Researcher: The target is a J domain-containing protein from Synechococcus: MPGISERELSTALNAATDHWVNLYGTTANEAVLEAAMVWLGQDIWPQSDQAEGRPFTWSALEHWILECAPSWPAGPPSFERVMVAAGLLEDPFSTATLCIRLPTLIRRFVHRFRRRRQGTSFQTLEHTMTLQGALKVLEIPFVAGERLTLKRIREAYREQAQLHHPDSGGSADTMRRLNEAYQLLKELYRKSA

The starting nanobody, numbered sequentially, is: QVQLQESGGGLVQAGDSLRLSCTTSGSLSSFNAVGWFRQAPGEEREFGASINRRGDTNYADSVKGRFTISRDNAKNTVYLQMNSLKAEDTAVYYCAAARIRRSRYLTLTVYWGQGTQVTVSS

This is the structural model for those sequences.
């Protein structure tokens, strides 16, 4: 019986985490995880000609996944675990391609989330950007007790925008994340100007 | 209970093309994925190609660009088009189907065909 190796599984989990962080500047928060769990239960959870409509539960998923991924670590749900589980549910044969399929699966989740909210844009997921994530994207150190100013935020943004601008070889996705981080920090610090 | 029947194997020369067929006794839509594995003499059975319920296809690196998997749901048949065949493609090719069923909990069942021999002479 085909199965996924420990190395393939670890690589896939890291790929899911890395792709999300690359897009959004931080790991998935609880709201993103909740949305991913709903997506898995509604769109991915197995369909069968004769299956009754039992609801998705994490316990039922873990029970099954150990059959094709014996090295699956037990533990609470996480975004990367949801995405890897979705890939295995959709095609348990092609385990070696799983890590390269995760960006497409994540994109499907994002597009489905937008459609489920009846035309809410990709920007709905921008609510997942936290203060800590925005500081990380702009490469501003978070130091307890230090007052962050709009001047420092603008300076950090300009430096990062210059480094990653498409004219300097950067990507549109990187610039989008920089702009999102900048707008979040501007909103949070506007009153202290 | 589910039966898979492969056909289309044979002897060909390097550079030739060959099309394998796999007919299932059940509806193709009942499977999460259907695919082809191959086993060369003295080697372990290895993944070749798969197609899932959505129609997404996946390929092993060794065949990507040369092999194409497809399906015809009306005929309950999955095809493997093999182009630019090489001596290292010589193997018994097995059709496989994966079904994940819901009951009290999920179970995975994999169904295998009997295999069809593909021989590529140089």
């Amino acid at each position: 019986m085909p199965g996924i190796s420990e190395r393939e599984l670890s690589t896939a989990l890291n790929a899911a985490t890395d792709h999300w962080v690359n897009l959004y500047g931080t790991t998935a928060n609880e709201a993103v995880l909740e949305a991913a769990m709903v997506w898995l239960g509604q769109d991915i959870w197995p369909q069968s000609d004769q299956a009754e409509g039992r609801p998705f539960t994490w316990s039922a998923l873990e029970h099954w996944i150990l059959e094709c991924a014996p090295s699956w670590p037990a533990g609470p749900p996480s975004f990367e675990r949801v995405m890897v589980a979705a890939g295995l549910l959709e095609d348990p044969f092609s385990t070696a391609t799983l890590c390269i399929r995760l960006p497409t699966l994540i994109r499907r989740f994002v597009h489905r989330f937008r459609r489920r909210r009846q035309g809410t844009s990709f920007q709905t997921l921008e609510h997942t950007m936290t203060l800590q994530g925005a500081l990380k994207v702009l490469e501003i150190p978070f130091v307890a007790g230090e007052r962050l100013t709009l001047k420092r935020i603008r300076e950090a943004y300009r430096e990062q925008a210059q480094l990653h601008h498409p004219d300097s070889g950067g990507s549109a996705d990187t610039m989008r994340r920089l702009n999102e981080a900048y707008q979040l920090l501007k909103e949070l610090y506007r009153k202290s100007a | 209970q589910v039966q898979l029947q492969e056909s289309g194997g044979g002897l060909v020369q390097a550079g030739d093309s060959l099309r394998l067929s796999c007919t299932t006794s059940g509806s193709l839509s009942s499977f999460n994925a259907v695919g082809w594995f191959r086993q060369a003499p003295g080697e372990e059975r290895e993944f070749g190609a798969s197609i899932n319920r959505r129609g997404d296809t996946n390929y092993a690196d060794s065949v990507k660009g040369r092999f194409t998997i497809s399906r015809d749901n009306a005929k309950n048949t999955v095809y493997l088009q093999m182009n630019s065949l090489k001596a290292e493609d010589t193997a018994v090719y097995y059709c496989a189907a994966a079904r994940i069923r819901r009951s009290r909990y999920l179970t995975l069942t994999v169904y295998w065909g009997q295999g069809t021999q593909v021989t590529v002479s140089s």

Modeller: All structures and binding effects here are computed, not measured.

Researcher: The binder's A96, in CDR3, rests against target F93, while its R101 has no lasting contact. How would you classify A96Y+R101Y?

Modeller: Strongly affinity-reducing, by prediction. No reliable binding mode emerges. Tyrosine may be too bulky beside F93, though either mutation could contribute.

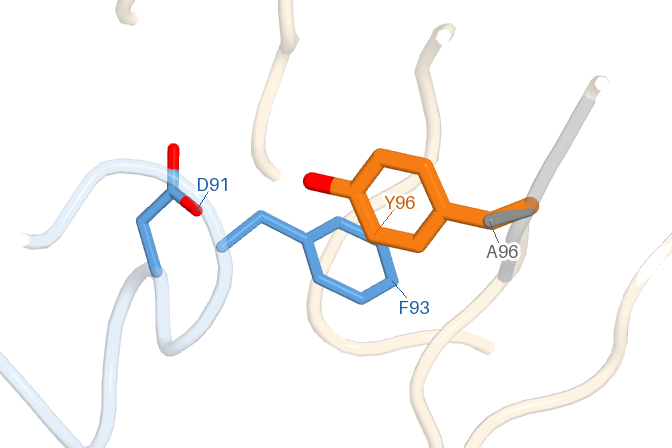
A96Y overlaid on the parent pose near D91 and F93, with the old side chain gray, the new one orange and target residues blue. These views use one predicted model apiece and draw its polar contacts as dashes; the text goes by what most predictions agree on, which may be fewer bonds.

Researcher: In CDR1, S29 is free of the target. CDR3's R102 touches target W45, P46 and G53 and hydrogen-bonds to the P46 and R54 backbones. Would S29L+R102Y disrupt binding?

Modeller: No, it enhances predicted binding, and this mutant becomes the parent sequence. Y102 lies against target W45, R54 and A60. Its ring may suit that surface well enough to outweigh the lost hydrogen bonds. L29 makes no contact, but its share isn't isolated.

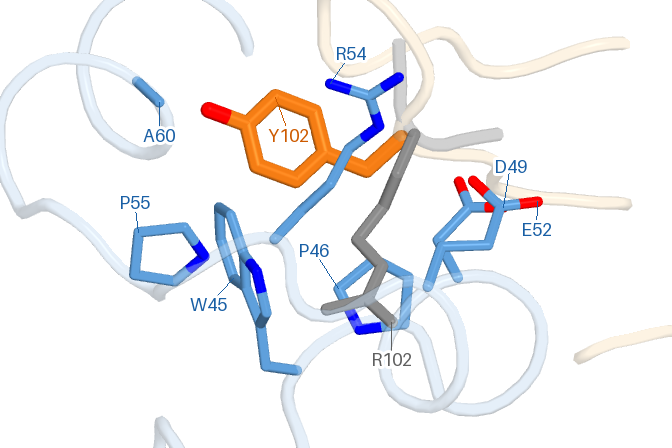
R102Y among target residues including W45, R54 and A60.

Researcher: In CDR3, R101 now grazes target S48, and T107 grazes W64. What is the impact of R101T+T107I?

Modeller: Predicted binding strength is essentially unaffected, so the parent sequence stays. Neither new residue holds a contact, suggesting both are peripheral. Binder N58 trades its contact with target R101 for a hydrogen bond to T97.

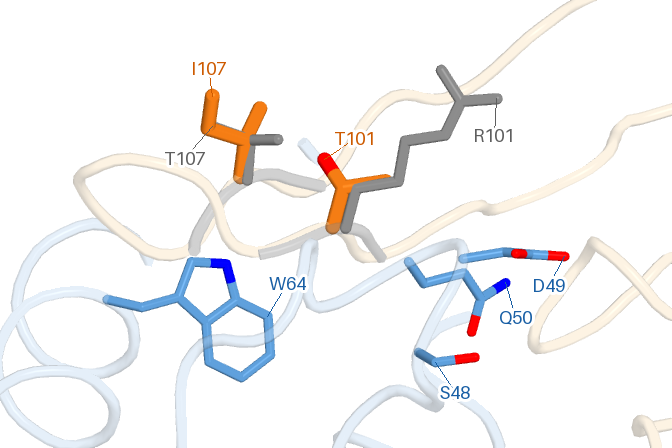
R101T+T107I near target S48, D49, Q50 and W64.

Researcher: CDR2's N58 hydrogen-bonds to target D91 and touches the target's S94 and R101. CDR3's A98 meets target P92 and F93. Is binding gained or reduced with N58Y+A98V?

Modeller: Sharply reduced in the prediction, with no dependable complex. Both side chains grow, so crowding or loss of the D91 bond could be responsible.

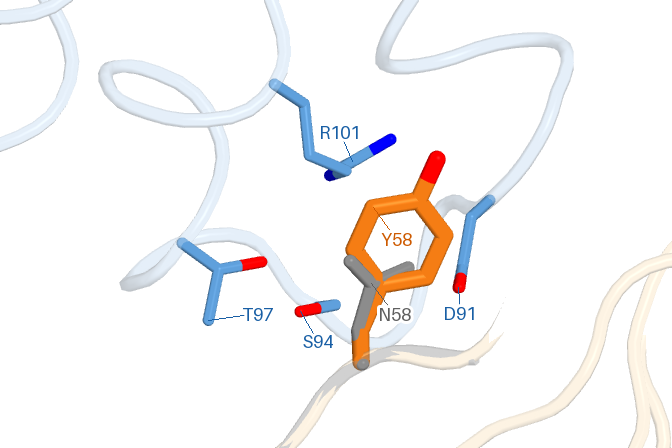
N58Y overlaid on the parent pose beside target D91, S94, T97 and R101.

Researcher: CDR1's A33 touches target D91 and F93. CDR2's R54 lies against target R108, despite their like charges. How does A33V+R54I classify?

Modeller: Affinity-reducing, as modelled. V33 touches target P92 and F93, and I54 makes no contact. Binder N32 loses its hydrogen bond to the target's L89 backbone, and A98 leaves P92. Valine may nudge this region out of place, or the arginine may be missed.

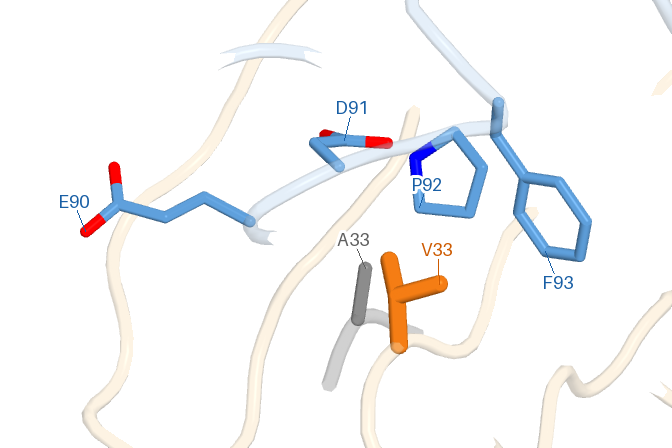
A33V beside target E90, D91, P92 and F93.

Researcher: CDR2's S50 hydrogen-bonds to target D91, and CDR3's I100 sits against target W64 and L89. Would S50N+I100L disrupt binding?

Modeller: Yes, predicted binding is severely disrupted, and no convincing pose remains. Asparagine may be too long for serine's bond, or leucine's different branching may fit poorly.

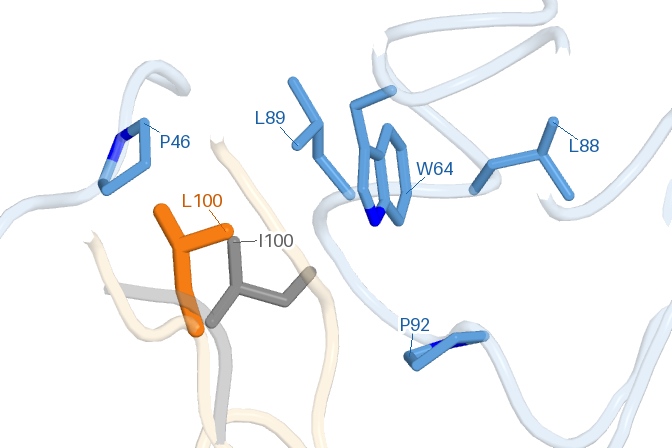
I100L overlaid on the parent pose among target P46, W64, L88, L89 and P92.

Researcher: In CDR3, the S103 backbone hydrogen-bonds to target R54, and L106 contacts target W45, P46, L61 and W64. What does S103D+L106M do?

Modeller: Computed binding strength hardly changes. D103 keeps the backbone bond, though it sits near the similarly charged target E52. M106 touches target W45, A60, L61 and W64, plausibly standing in as another hydrophobic side chain.

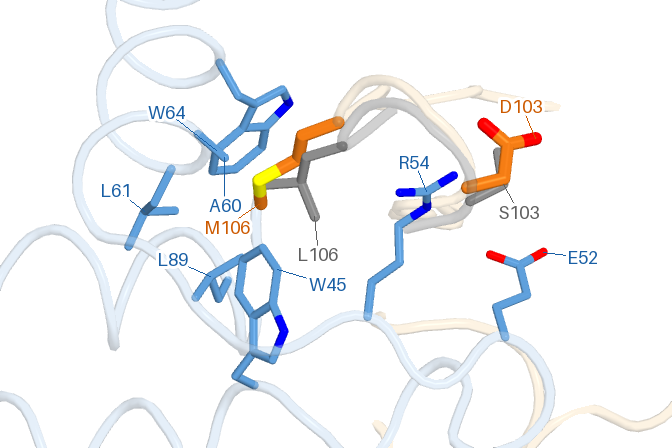
S103D+L106M near target W45, E52, R54, A60, L61 and W64.

Researcher: Binder R101 skims target S48, and L106 occupies that hydrophobic patch. Is binding gained or reduced with R101Y+L106Q?

Modeller: Neither; the prediction is about level. Y101 brushes target D49, Q106 has no stable contact, and binder S103 loses its backbone bond. Leucine's contacts appear dispensable. Tolerance of R101Y here also points to A96Y as the earlier problem.

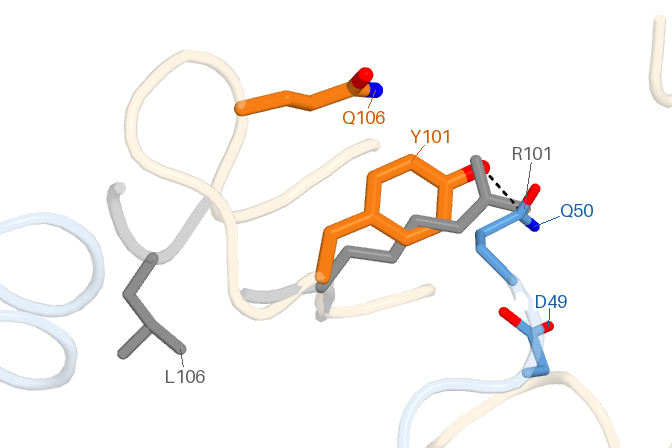
R101Y+L106Q near target D49 and Q50, with the parent overlaid on the new pose.

Researcher: Binder S50 bonds to target D91, and the S103 backbone to target R54. How would you classify S50F+S103T?

Modeller: Strongly affinity-reducing by prediction, with no trustworthy pose. Phenylalanine adds bulk and cannot make serine's hydrogen bond. Since position 103 accepted aspartate, position 50 is the likelier cause.

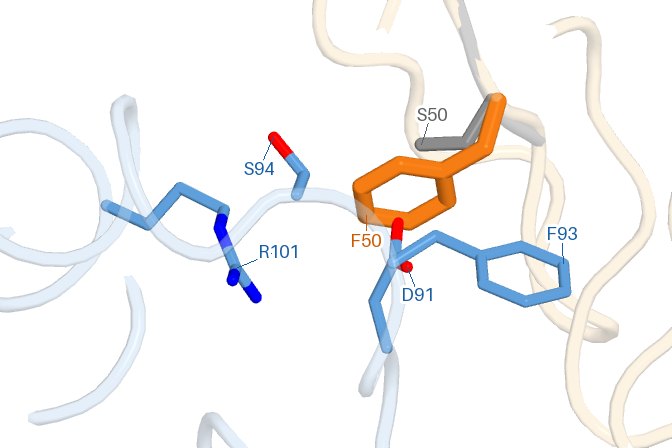
S50F overlaid on the parent pose beside target D91, F93, S94 and R101.

Researcher: G35 in CDR1 and A97 in CDR3 both lie at the fringe of target F93. Would G35A+A97L disrupt binding?

Modeller: No, modelled binding looks undisturbed. A35 now rests against F93, without evident benefit. L97 remains marginal, perhaps because its side chain points elsewhere.

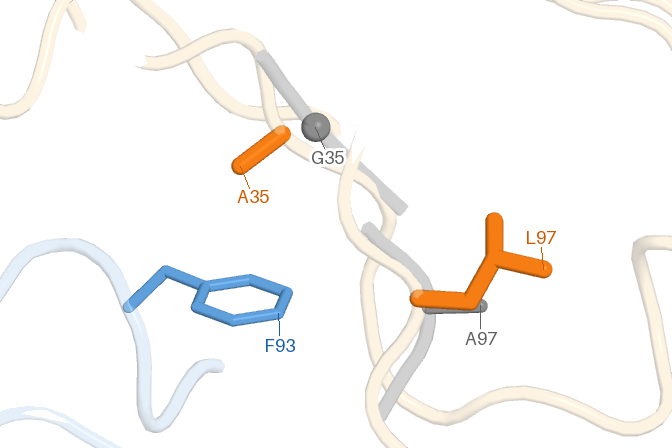
G35A+A97L around target F93.

Researcher: CDR2's R53 grazes target Q47, while N58 bonds to target D91 and touches the target's S94 and R101. What is the impact of R53E+N58L?

Modeller: Predicted binding strength falls steeply. The binder adopts a different pose, with L58 against target V21 and T26, and E53 out of contact. Leucine cannot hydrogen-bond to D91, which may unseat the binder, although the charge reversal could also matter.

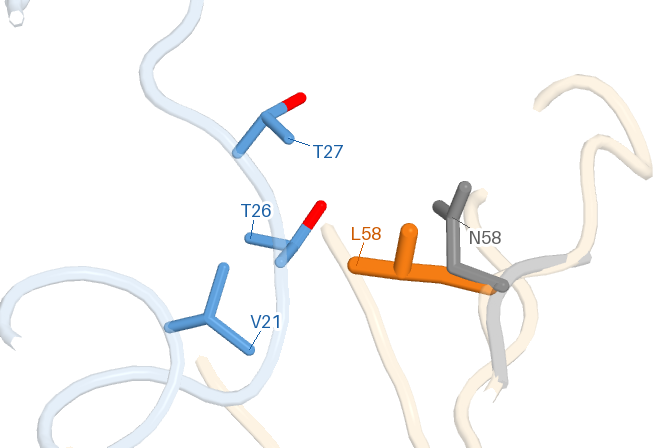
N58L near target V21, T26 and T27, with the parent overlaid on the new pose.

Researcher: Binder R54 adjoins target R108, and L106 meets target W45, P46, L61 and W64. Is binding gained or reduced with R54E+L106M?

Modeller: Reduced, the prediction says. M106 retains target W45, L61 and W64, while E54 leaves R108 and sits near the negatively charged target E90. Methionine was tolerated before, so R54E is the likelier cause, possibly through repulsion.

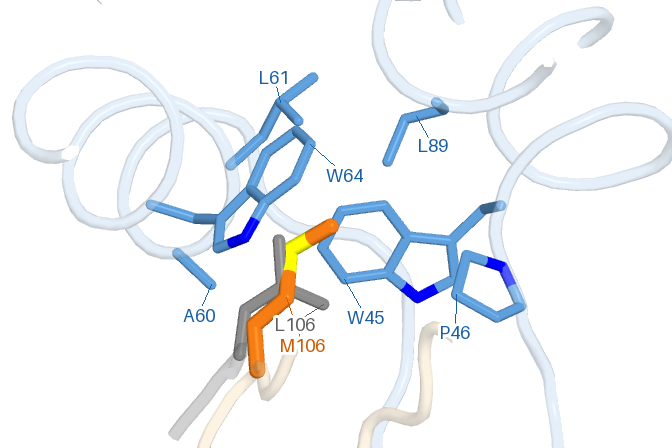
L106M among target W45, P46, A60, L61, W64 and L89.

Researcher: Binder A97 just reaches target F93, and L106 covers the patch around target W45 and W64. How does A97S+L106A classify?

Modeller: Neutral, as computed. S97 stays marginal. A106 still touches W45 and W64 and forms a backbone-to-backbone hydrogen bond with target A60. That may offset losses elsewhere, including binder S103's backbone bond.

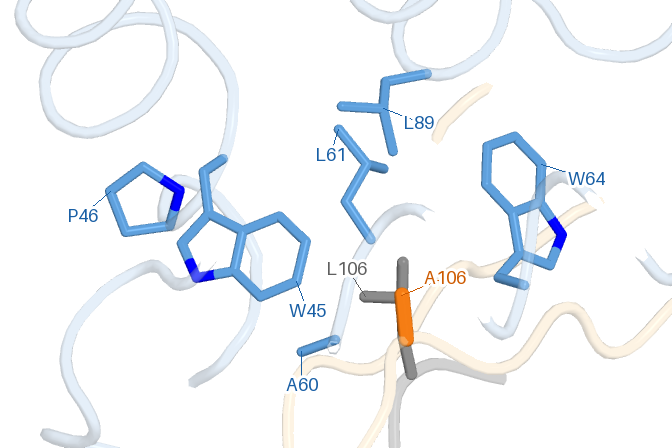
L106A near target W45, P46, A60, L61, W64 and L89.

Researcher: CDR2's N52 brushes target E90 and D91, and CDR3's V110 contacts target P2 and F93. Would N52T+V110I disrupt binding?

Modeller: No, predicted binding improves, making this the parent sequence. T52 settles against target D91, and I110 reaches target M1 while keeping P2 and F93. Both seem to tighten the fit, so neither gets sole credit.

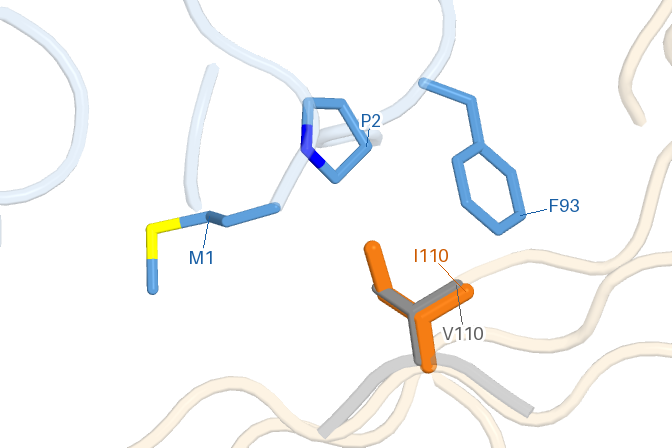
V110I beside target M1, P2 and F93.

Researcher: R99 and R104, in CDR3, have no persistent target contacts. What does R99L+R104G do?

Modeller: Expected binding strength is much the same, and the parent sequence stands. Neither replacement engages the target, so these charges appear unnecessary for the interface.

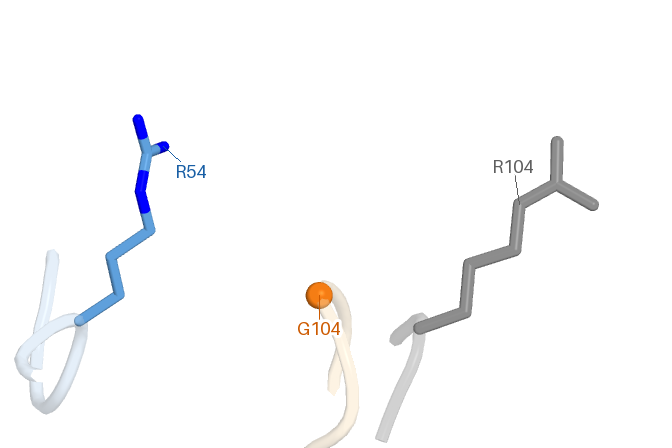
R104G near target R54.

Researcher: Binder R54 still lies against target R108, and binder R101 grazes target D49. Is binding gained or reduced with R54F+R101S?

Modeller: Greatly reduced in the prediction. F54 touches target I44, E90 and R108, and S101 skims P46. Binder L108 loses target W64, and I110 loses M1. Position 101 has tolerated other changes, which casts suspicion on R54F. The contacts don't clearly explain arginine's value, though it might offset the negative charges of binder D56 and target E90.

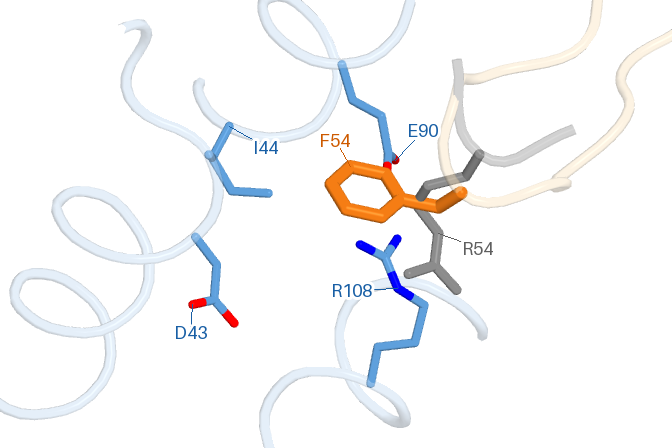
R54F among target D43, I44, E90 and R108.

Researcher: Which design comes out best overall?

Modeller: The one carrying S29L+N52T+R102Y+V110I, with a confidently modelled interface and better predicted binding than the start: QVQLQESGGGLVQAGDSLRLSCTTSGSLLSFNAVGWFRQAPGEEREFGASITRRGDTNYADSVKGRFTISRDNAKNTVYLQMNSLKAEDTAVYYCAAARIRYSRYLTLTIYWGQGTQVTVSS

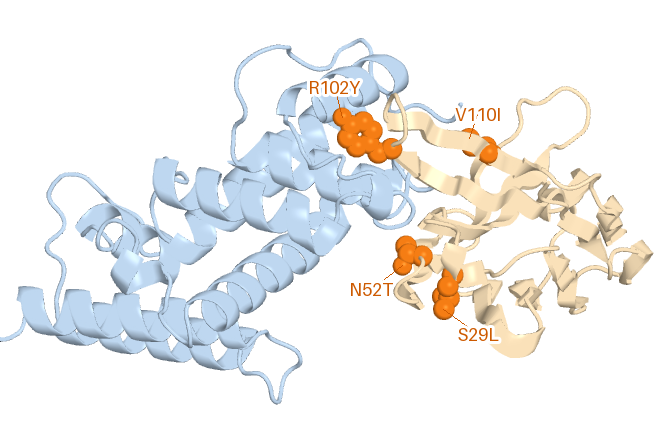
The final complex, with the target pale blue, the binder pale orange and the changed side chains as orange spheres.

Researcher: What does this target want from a binder?

Modeller: The predictions favor a close fit around target D91, P92 and F93. Small binder residues A33, A96 and A98 line F93, along with framework F37 and F47. Short polar S50 and N58 hydrogen-bond to D91, with T52 alongside. In CDR3, they favor I100 against target W64 and L89, aromatic Y102 against W45, and I110 against M1, P2 and F93.

Binder positions 97, 99, 101, 104, 106 and 107 look permissive. The predictions argue against enlarging positions 33, 96 or 98, or replacing S50, R54, N58 or I100. Every mutation came paired with another, so these single-position preferences remain inferences.